The target is a rhodanese from Pseudomonadota: MIKTKGGTVSNLDDILSNGNTRGKQSSLPYAGALTPQETYTLIDQGNGVVLVDVRSRAELELVGRVPLAKHIEWASYPGMVPNPDFAAQLQTQVDKNSTVIFMCRTGGRSHNAALLAQQLGYGNAYNMLEGFEGEANEFKQRTLINGWKQAGLPWNN

The starting design is a 70-residue minibinder: DNFSYVDYSGMTVEEVYEYLKGKEDKIKEFLKSRGINVSAEVLKEIIAFLAEYAKDEGFNDEIIDEIFNL

Co-folded model of the target and the binder:
């Protein structure tokens, strides 16, 4: 059960239950998957809910960032070289009893981050579907189909 | 968005990287004018990101388009 900062427990628990159901339906090896809107509601209203942005520093600086999120690179440019310190950085910054949600550009890197977190003992690890920018349309444009930005959720450059 | 000043459709990732690196001082000053202050290390990461991004994605970001036209 997730505690609220001032809302009702039932709404946030329903969100987590939906995410868990999606995880079971997709056979995810971690607690579940959440939409950007569900993620925002949880981090805005819930206690003990942590959003971790696993995008590169270049993406945060140039494409934008979520002000409420922690940042731990999964991989870095050039060449998207894996971060060898990811596990240590996660364990230093995020309590294992937290509900932790991982996000990246579209959900791929954050899927791998959620899997690792589960292996490290994060029993309430979730992947944010769609990511920050979402999928590209037929003209290779992002932010128009889905994702954090398309949903109109708070972000900064 | 408008593809306007630089046509890099025939360039390799390495060629785009070297093109951008050749104007990194201009890129740094442009980013600073937009409130983005980055170290030399992060600027290299940004240039690498842009080179790889330009080859894989279309542009739907005004700042990225402006950088390629500096």

All structures and shifts in binding described here are predicted, not measured.

Q: What happens when the starting binder, the first template, receives E52D and N60Y?

A: Binding is expected to stay about the same, so the template stands. In helix 2, the shorter D52 still meets target Y77, and loop residue Y60 still meets target Q141. Hydrogen bonds to the target backbone at G79 and R142 disappear, suggesting that neither is essential.

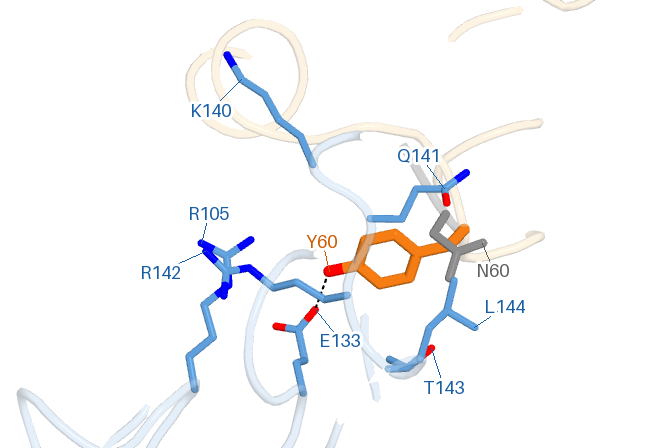
N60Y is shown near target Q141 and R142, with the old side chain gray, the new one orange and target residues blue. Each close-up shows one of several predicted models, with close polar atoms joined by dashes; the description keeps to bonds found in a majority of the models.

Q: How do I46V and F49N, both in helix 2, fare?

A: They are expected to hurt greatly. I46 and F49 together cover target A58, E59, L62, V63 and Y77. The candidate cannot be placed reliably, but a smaller valine and a polar asparagine probably cover this largely nonpolar patch poorly.

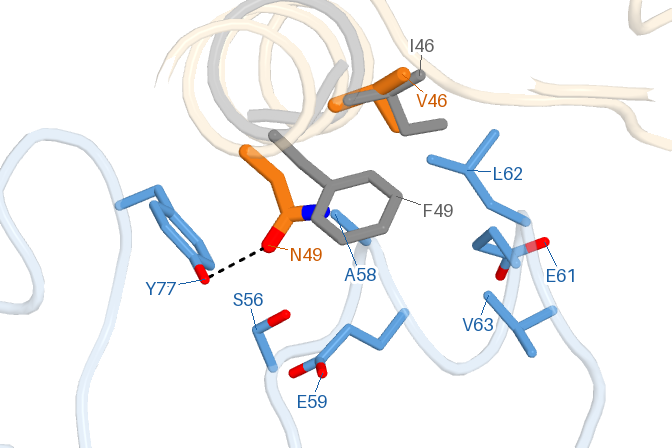
F49N and I46V are shown with target A58, L62 and Y77.

Q: What about V42L in helix 2 with G58S in the following loop?

A: This pair is expected to help greatly and becomes the template. L42 rests against target R57 as valine did, perhaps fitting better with its longer reach. S58 lacks glycine's backbone hydrogen bond to target K140, and binder V38 leaves target E61. The contacts neither explain the gain nor single out one change.

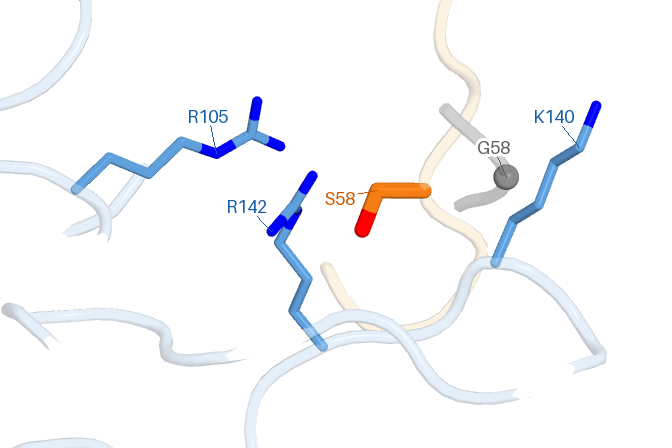
G58S appears with target R105, K140 and R142.

Q: What do F49Y and D56F do in helix 2?

A: Little difference is expected, and neither is kept. Y49 retains the ring's contacts and adds a hydrogen bond to target R105, while position 56 still only grazes target K140. Losses elsewhere, including hydrogen bonds to target G79 and T143, may offset the new bond.

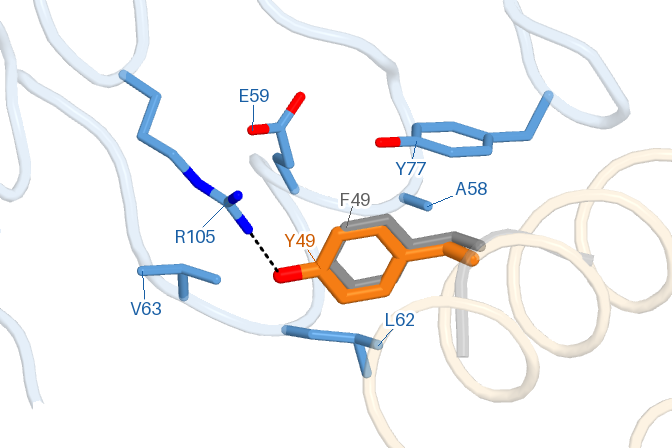
F49Y is drawn with target L62, Y77 and R105.

Q: What follows from F59I in the loop and I63V in helix 3?

A: They are expected to hurt. Position 59 has no lasting target contact either way, and position 63 only brushes target L62 and N157. Binder I64 loses target L62, so the smaller side chains may support helix 3 less well.

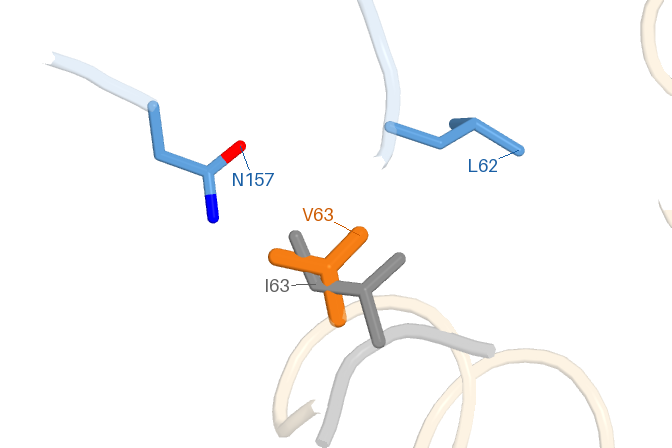
I63V is shown with target L62 and N157.

Q: And L42V with E52K?

A: Together they are expected to hurt badly. Restored V42 still touches target R57, but K52 loses glutamate's hydrogen bond to the target G79 backbone and scarcely reaches target Y77. The charge reversal, the loss of leucine, or both could be responsible.

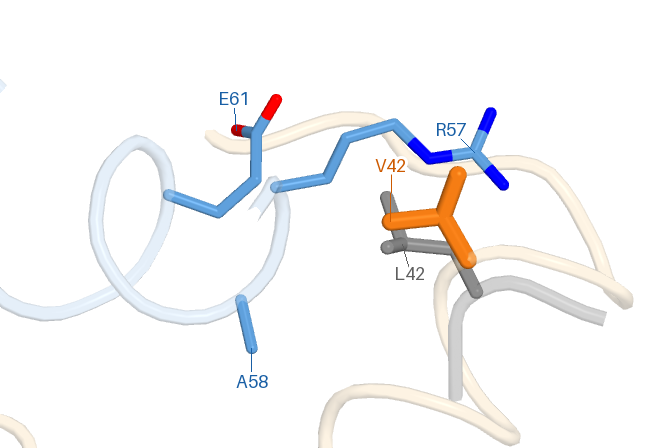
L42V appears with target R57, A58 and E61.

Q: How does a candidate with L31M in helix 1 and F49G compare?

A: These changes are expected to hurt severely. M31 gives up a faint contact with target L62. Glycine removes the ring that covered target A58, E59, L62 and Y77, the likelier cause. New contacts from binder Y53 to target E59 and Y77 apparently cannot compensate.

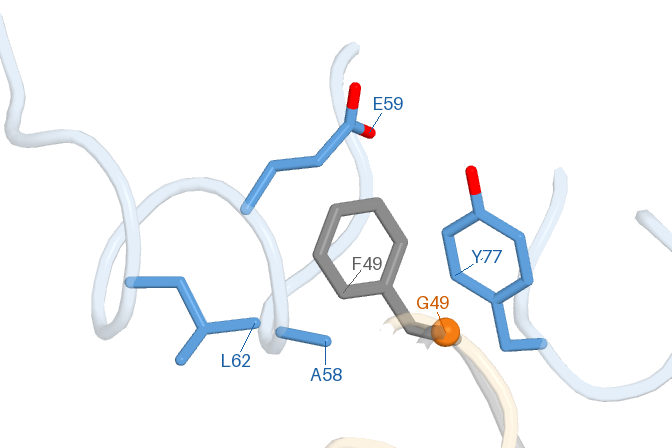
F49G is drawn with target A58, E59, L62 and Y77.

Q: What if F49M is combined with the loop change E57Y?

A: The combination is expected to hurt. Methionine reaches the same target residues as phenylalanine, though a flexible chain may fit less snugly than a flat ring. Y57 gains a backbone hydrogen bond with target Q141, while bonds to target G79 and R142 are lost.

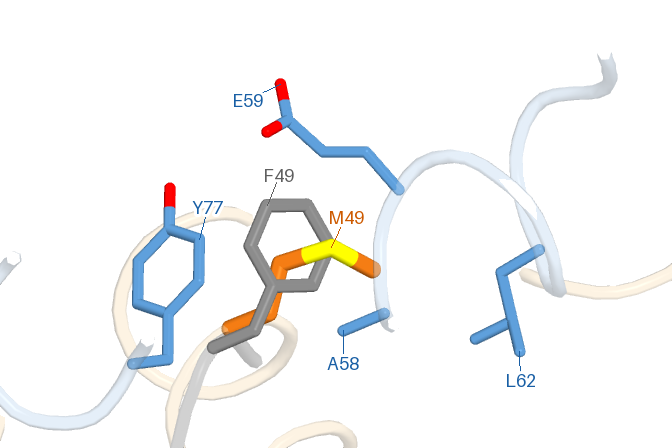
F49M is shown with target A58, E59, L62 and Y77.

Q: What comes of F49Q with E52R?

A: They are expected to hurt considerably. Q49 keeps the same neighbours but brings a polar amide to target A58 and L62, plausibly a poor match. R52 stays against target Y77 but reverses the charge and loses the bond to target G79.

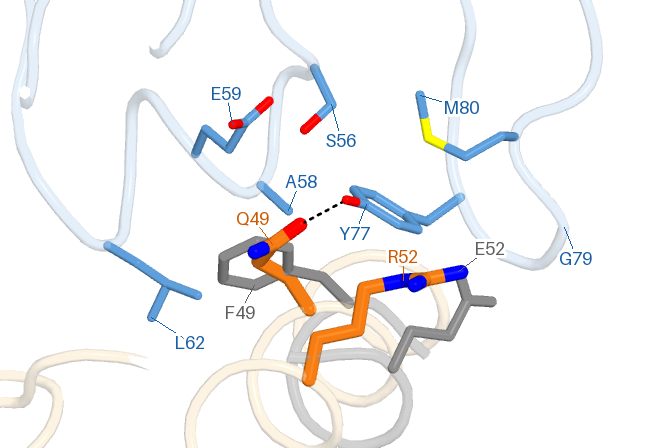
F49Q and E52R appear with target L62, Y77 and G79.

Q: How about E57H with I64F in helix 3?

A: This pair is expected to hurt. H57 gains a hydrogen bond to target R142 and F64 remains against target L62, while binder N60 loses its bond to target T143. The contacts give no clear cause, though removing an acid near the target's basic residues may be costly.

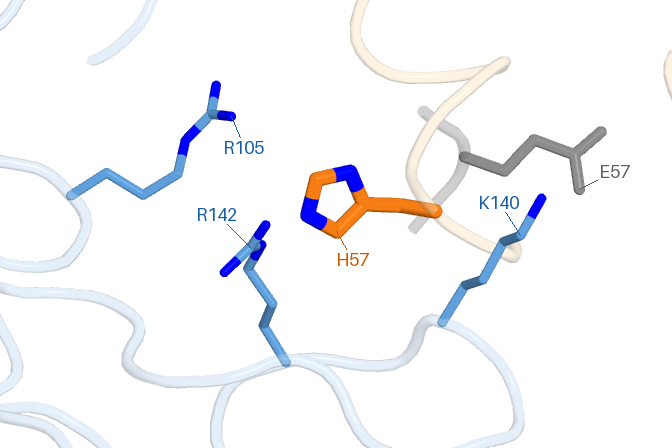
E57H is drawn with target R105, K140 and R142.

Q: What is the effect of Y53K in helix 2 and D61S in the loop?

A: They are expected to help, and this candidate becomes the template. The small, uncharged S61 forms a hydrogen bond to the target L62 backbone, and binder F59 settles against target V63 and R105. These gains may outweigh a drawback: tyrosine bonded to target R105, whereas K53 puts a like charge beside it.

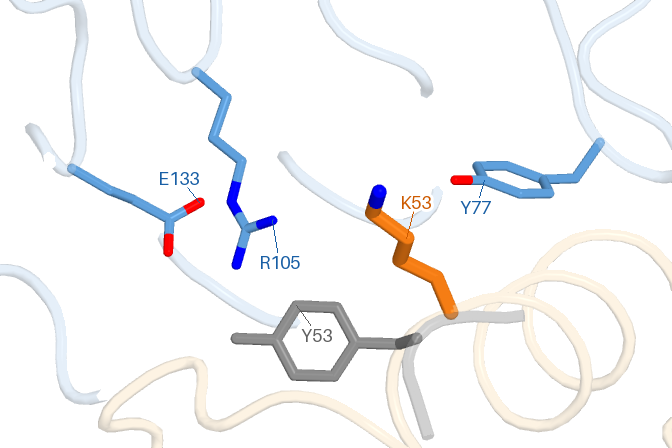
Y53K is shown with target Y77, R105 and E133.

Q: What happens with F3L, near the binder's N-terminus, and K53E?

A: The pair is expected to hurt. E53 forms a salt bridge with target R105, but binder E57 loses its own, and binder E52 loses target P78 and G79. The acids at 53 and 57 may compete for one arginine. Position 3 has no stable target contact either way.

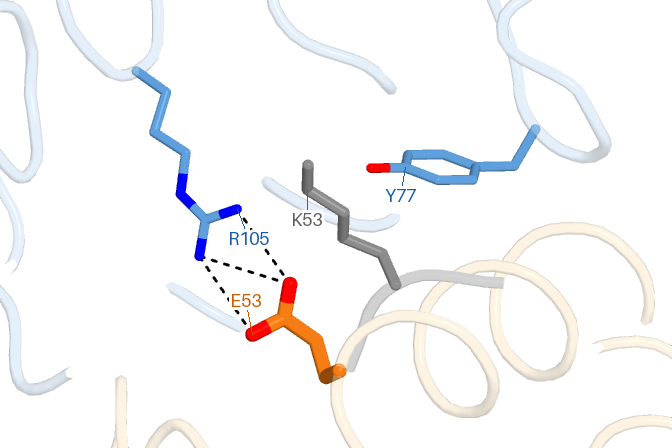
K53E appears with target Y77 and R105.

Q: Where do the loop change Y8F and F49Y lead?

A: They are expected to hurt. Position 8 stays off the interface and Y49 keeps the ring's partners, but binder F59 loses target V63, R105 and E133. The added hydroxyl may interfere with the seating of F59.

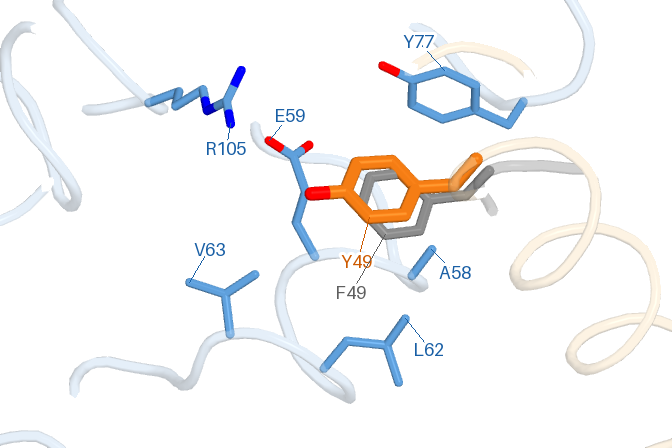
F49Y is drawn with target V63, Y77 and R105.

Q: How do F49Y and D56F fare on the present template?

A: This time they are expected to hurt. F56 only skims target K140, and binder F59 again loses its partners. When this pair was neutral, F59 had no firm contacts to lose, which may explain the difference.

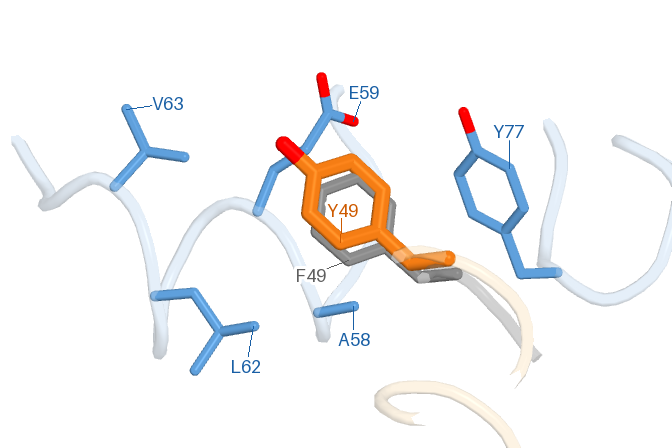
F49Y is shown with target L62, V63 and Y77.

Q: And F49Y with F30H in helix 1?

A: These too are expected to hurt. Neither residue at position 30 engages the target, and binder F59 comes away once more. That recurring loss points to the shared F49Y, although it is never tested alone.

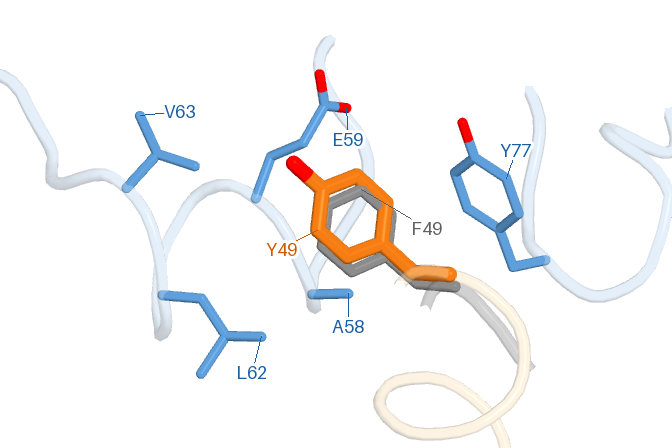
F49Y appears with target A58, E59 and V63.

Q: What if F49Y is paired with A54L in helix 2?

A: The changes are expected to hurt greatly. Binder F59 loses the same contacts, despite new hydrogen bonds to target K140 and R142. Position 54 makes no lasting target contact, so the extra cost may reflect leucine crowding the binder's own fold.

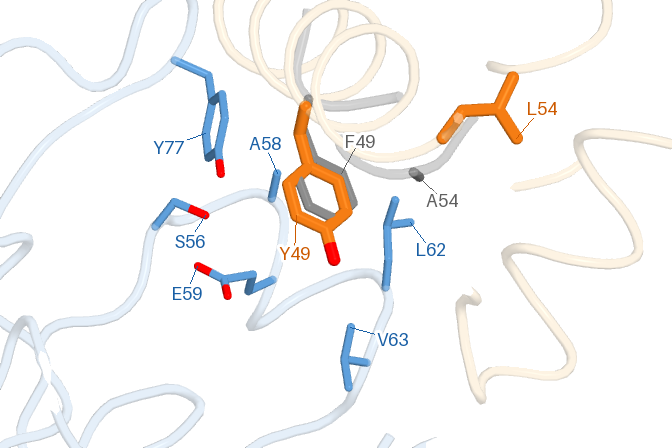
F49Y and A54L are drawn with target L62, V63 and Y77.

Q: What do L42Y and I63F bring?

A: They are expected to hurt substantially. Y42 adds a hydrogen bond to the target R57 backbone and reaches target E61, while F63 leans on target L62. Yet binder E52 loses target P78, and binder F59 loses target V63 and R105. The bulky rings may shift the binder's overall fit.

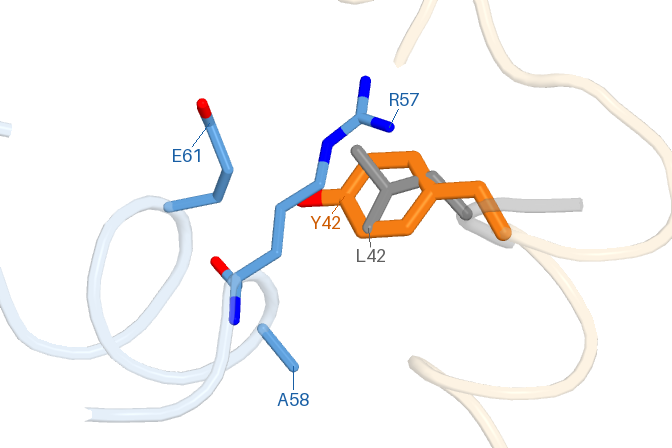
L42Y is shown with target R57, A58 and E61.

Q: Which design is best overall?

A: The template carrying V42L, Y53K, G58S and D61S, which is predicted to bind far better than the start: DNFSYVDYSGMTVEEVYEYLKGKEDKIKEFLKSRGINVSAELLKEIIAFLAEKAKDESFNSEIIDEIFNL

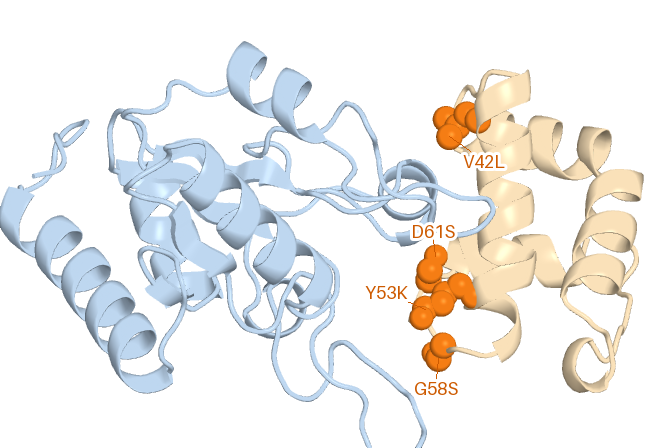
The final complex shows the target in pale blue and the binder in pale orange, with side chains that differ from the start as orange spheres.

Q: What does this target want from a binder?

A: The predictions favor nonpolar cover around target A58, L62 and Y77, centred on binder F49, with binder I46, L50, I64 and I67 also meeting target L62. At the rim, they favor binder L42 and the acids E41 and E45 against target R57, and binder E52 along target Y77, P78 and G79. In the favored binder loop, E57 pairs with target R105, aromatic F59 lies against target V63, R105 and E133, and polar N60 and S61 bond to target T143 and the L62 backbone, respectively.

The predictions disfavor small, polar or flexible replacements for F49, and tyrosine there once F59 is engaged. Candidates with a positive charge at binder position 52, an acid at 53, leucine at 54, or rings at 42, 63 or 64 also fall behind. Because the changes come in pairs, these preferences are inferences, and any new contact should be weighed against those lost elsewhere.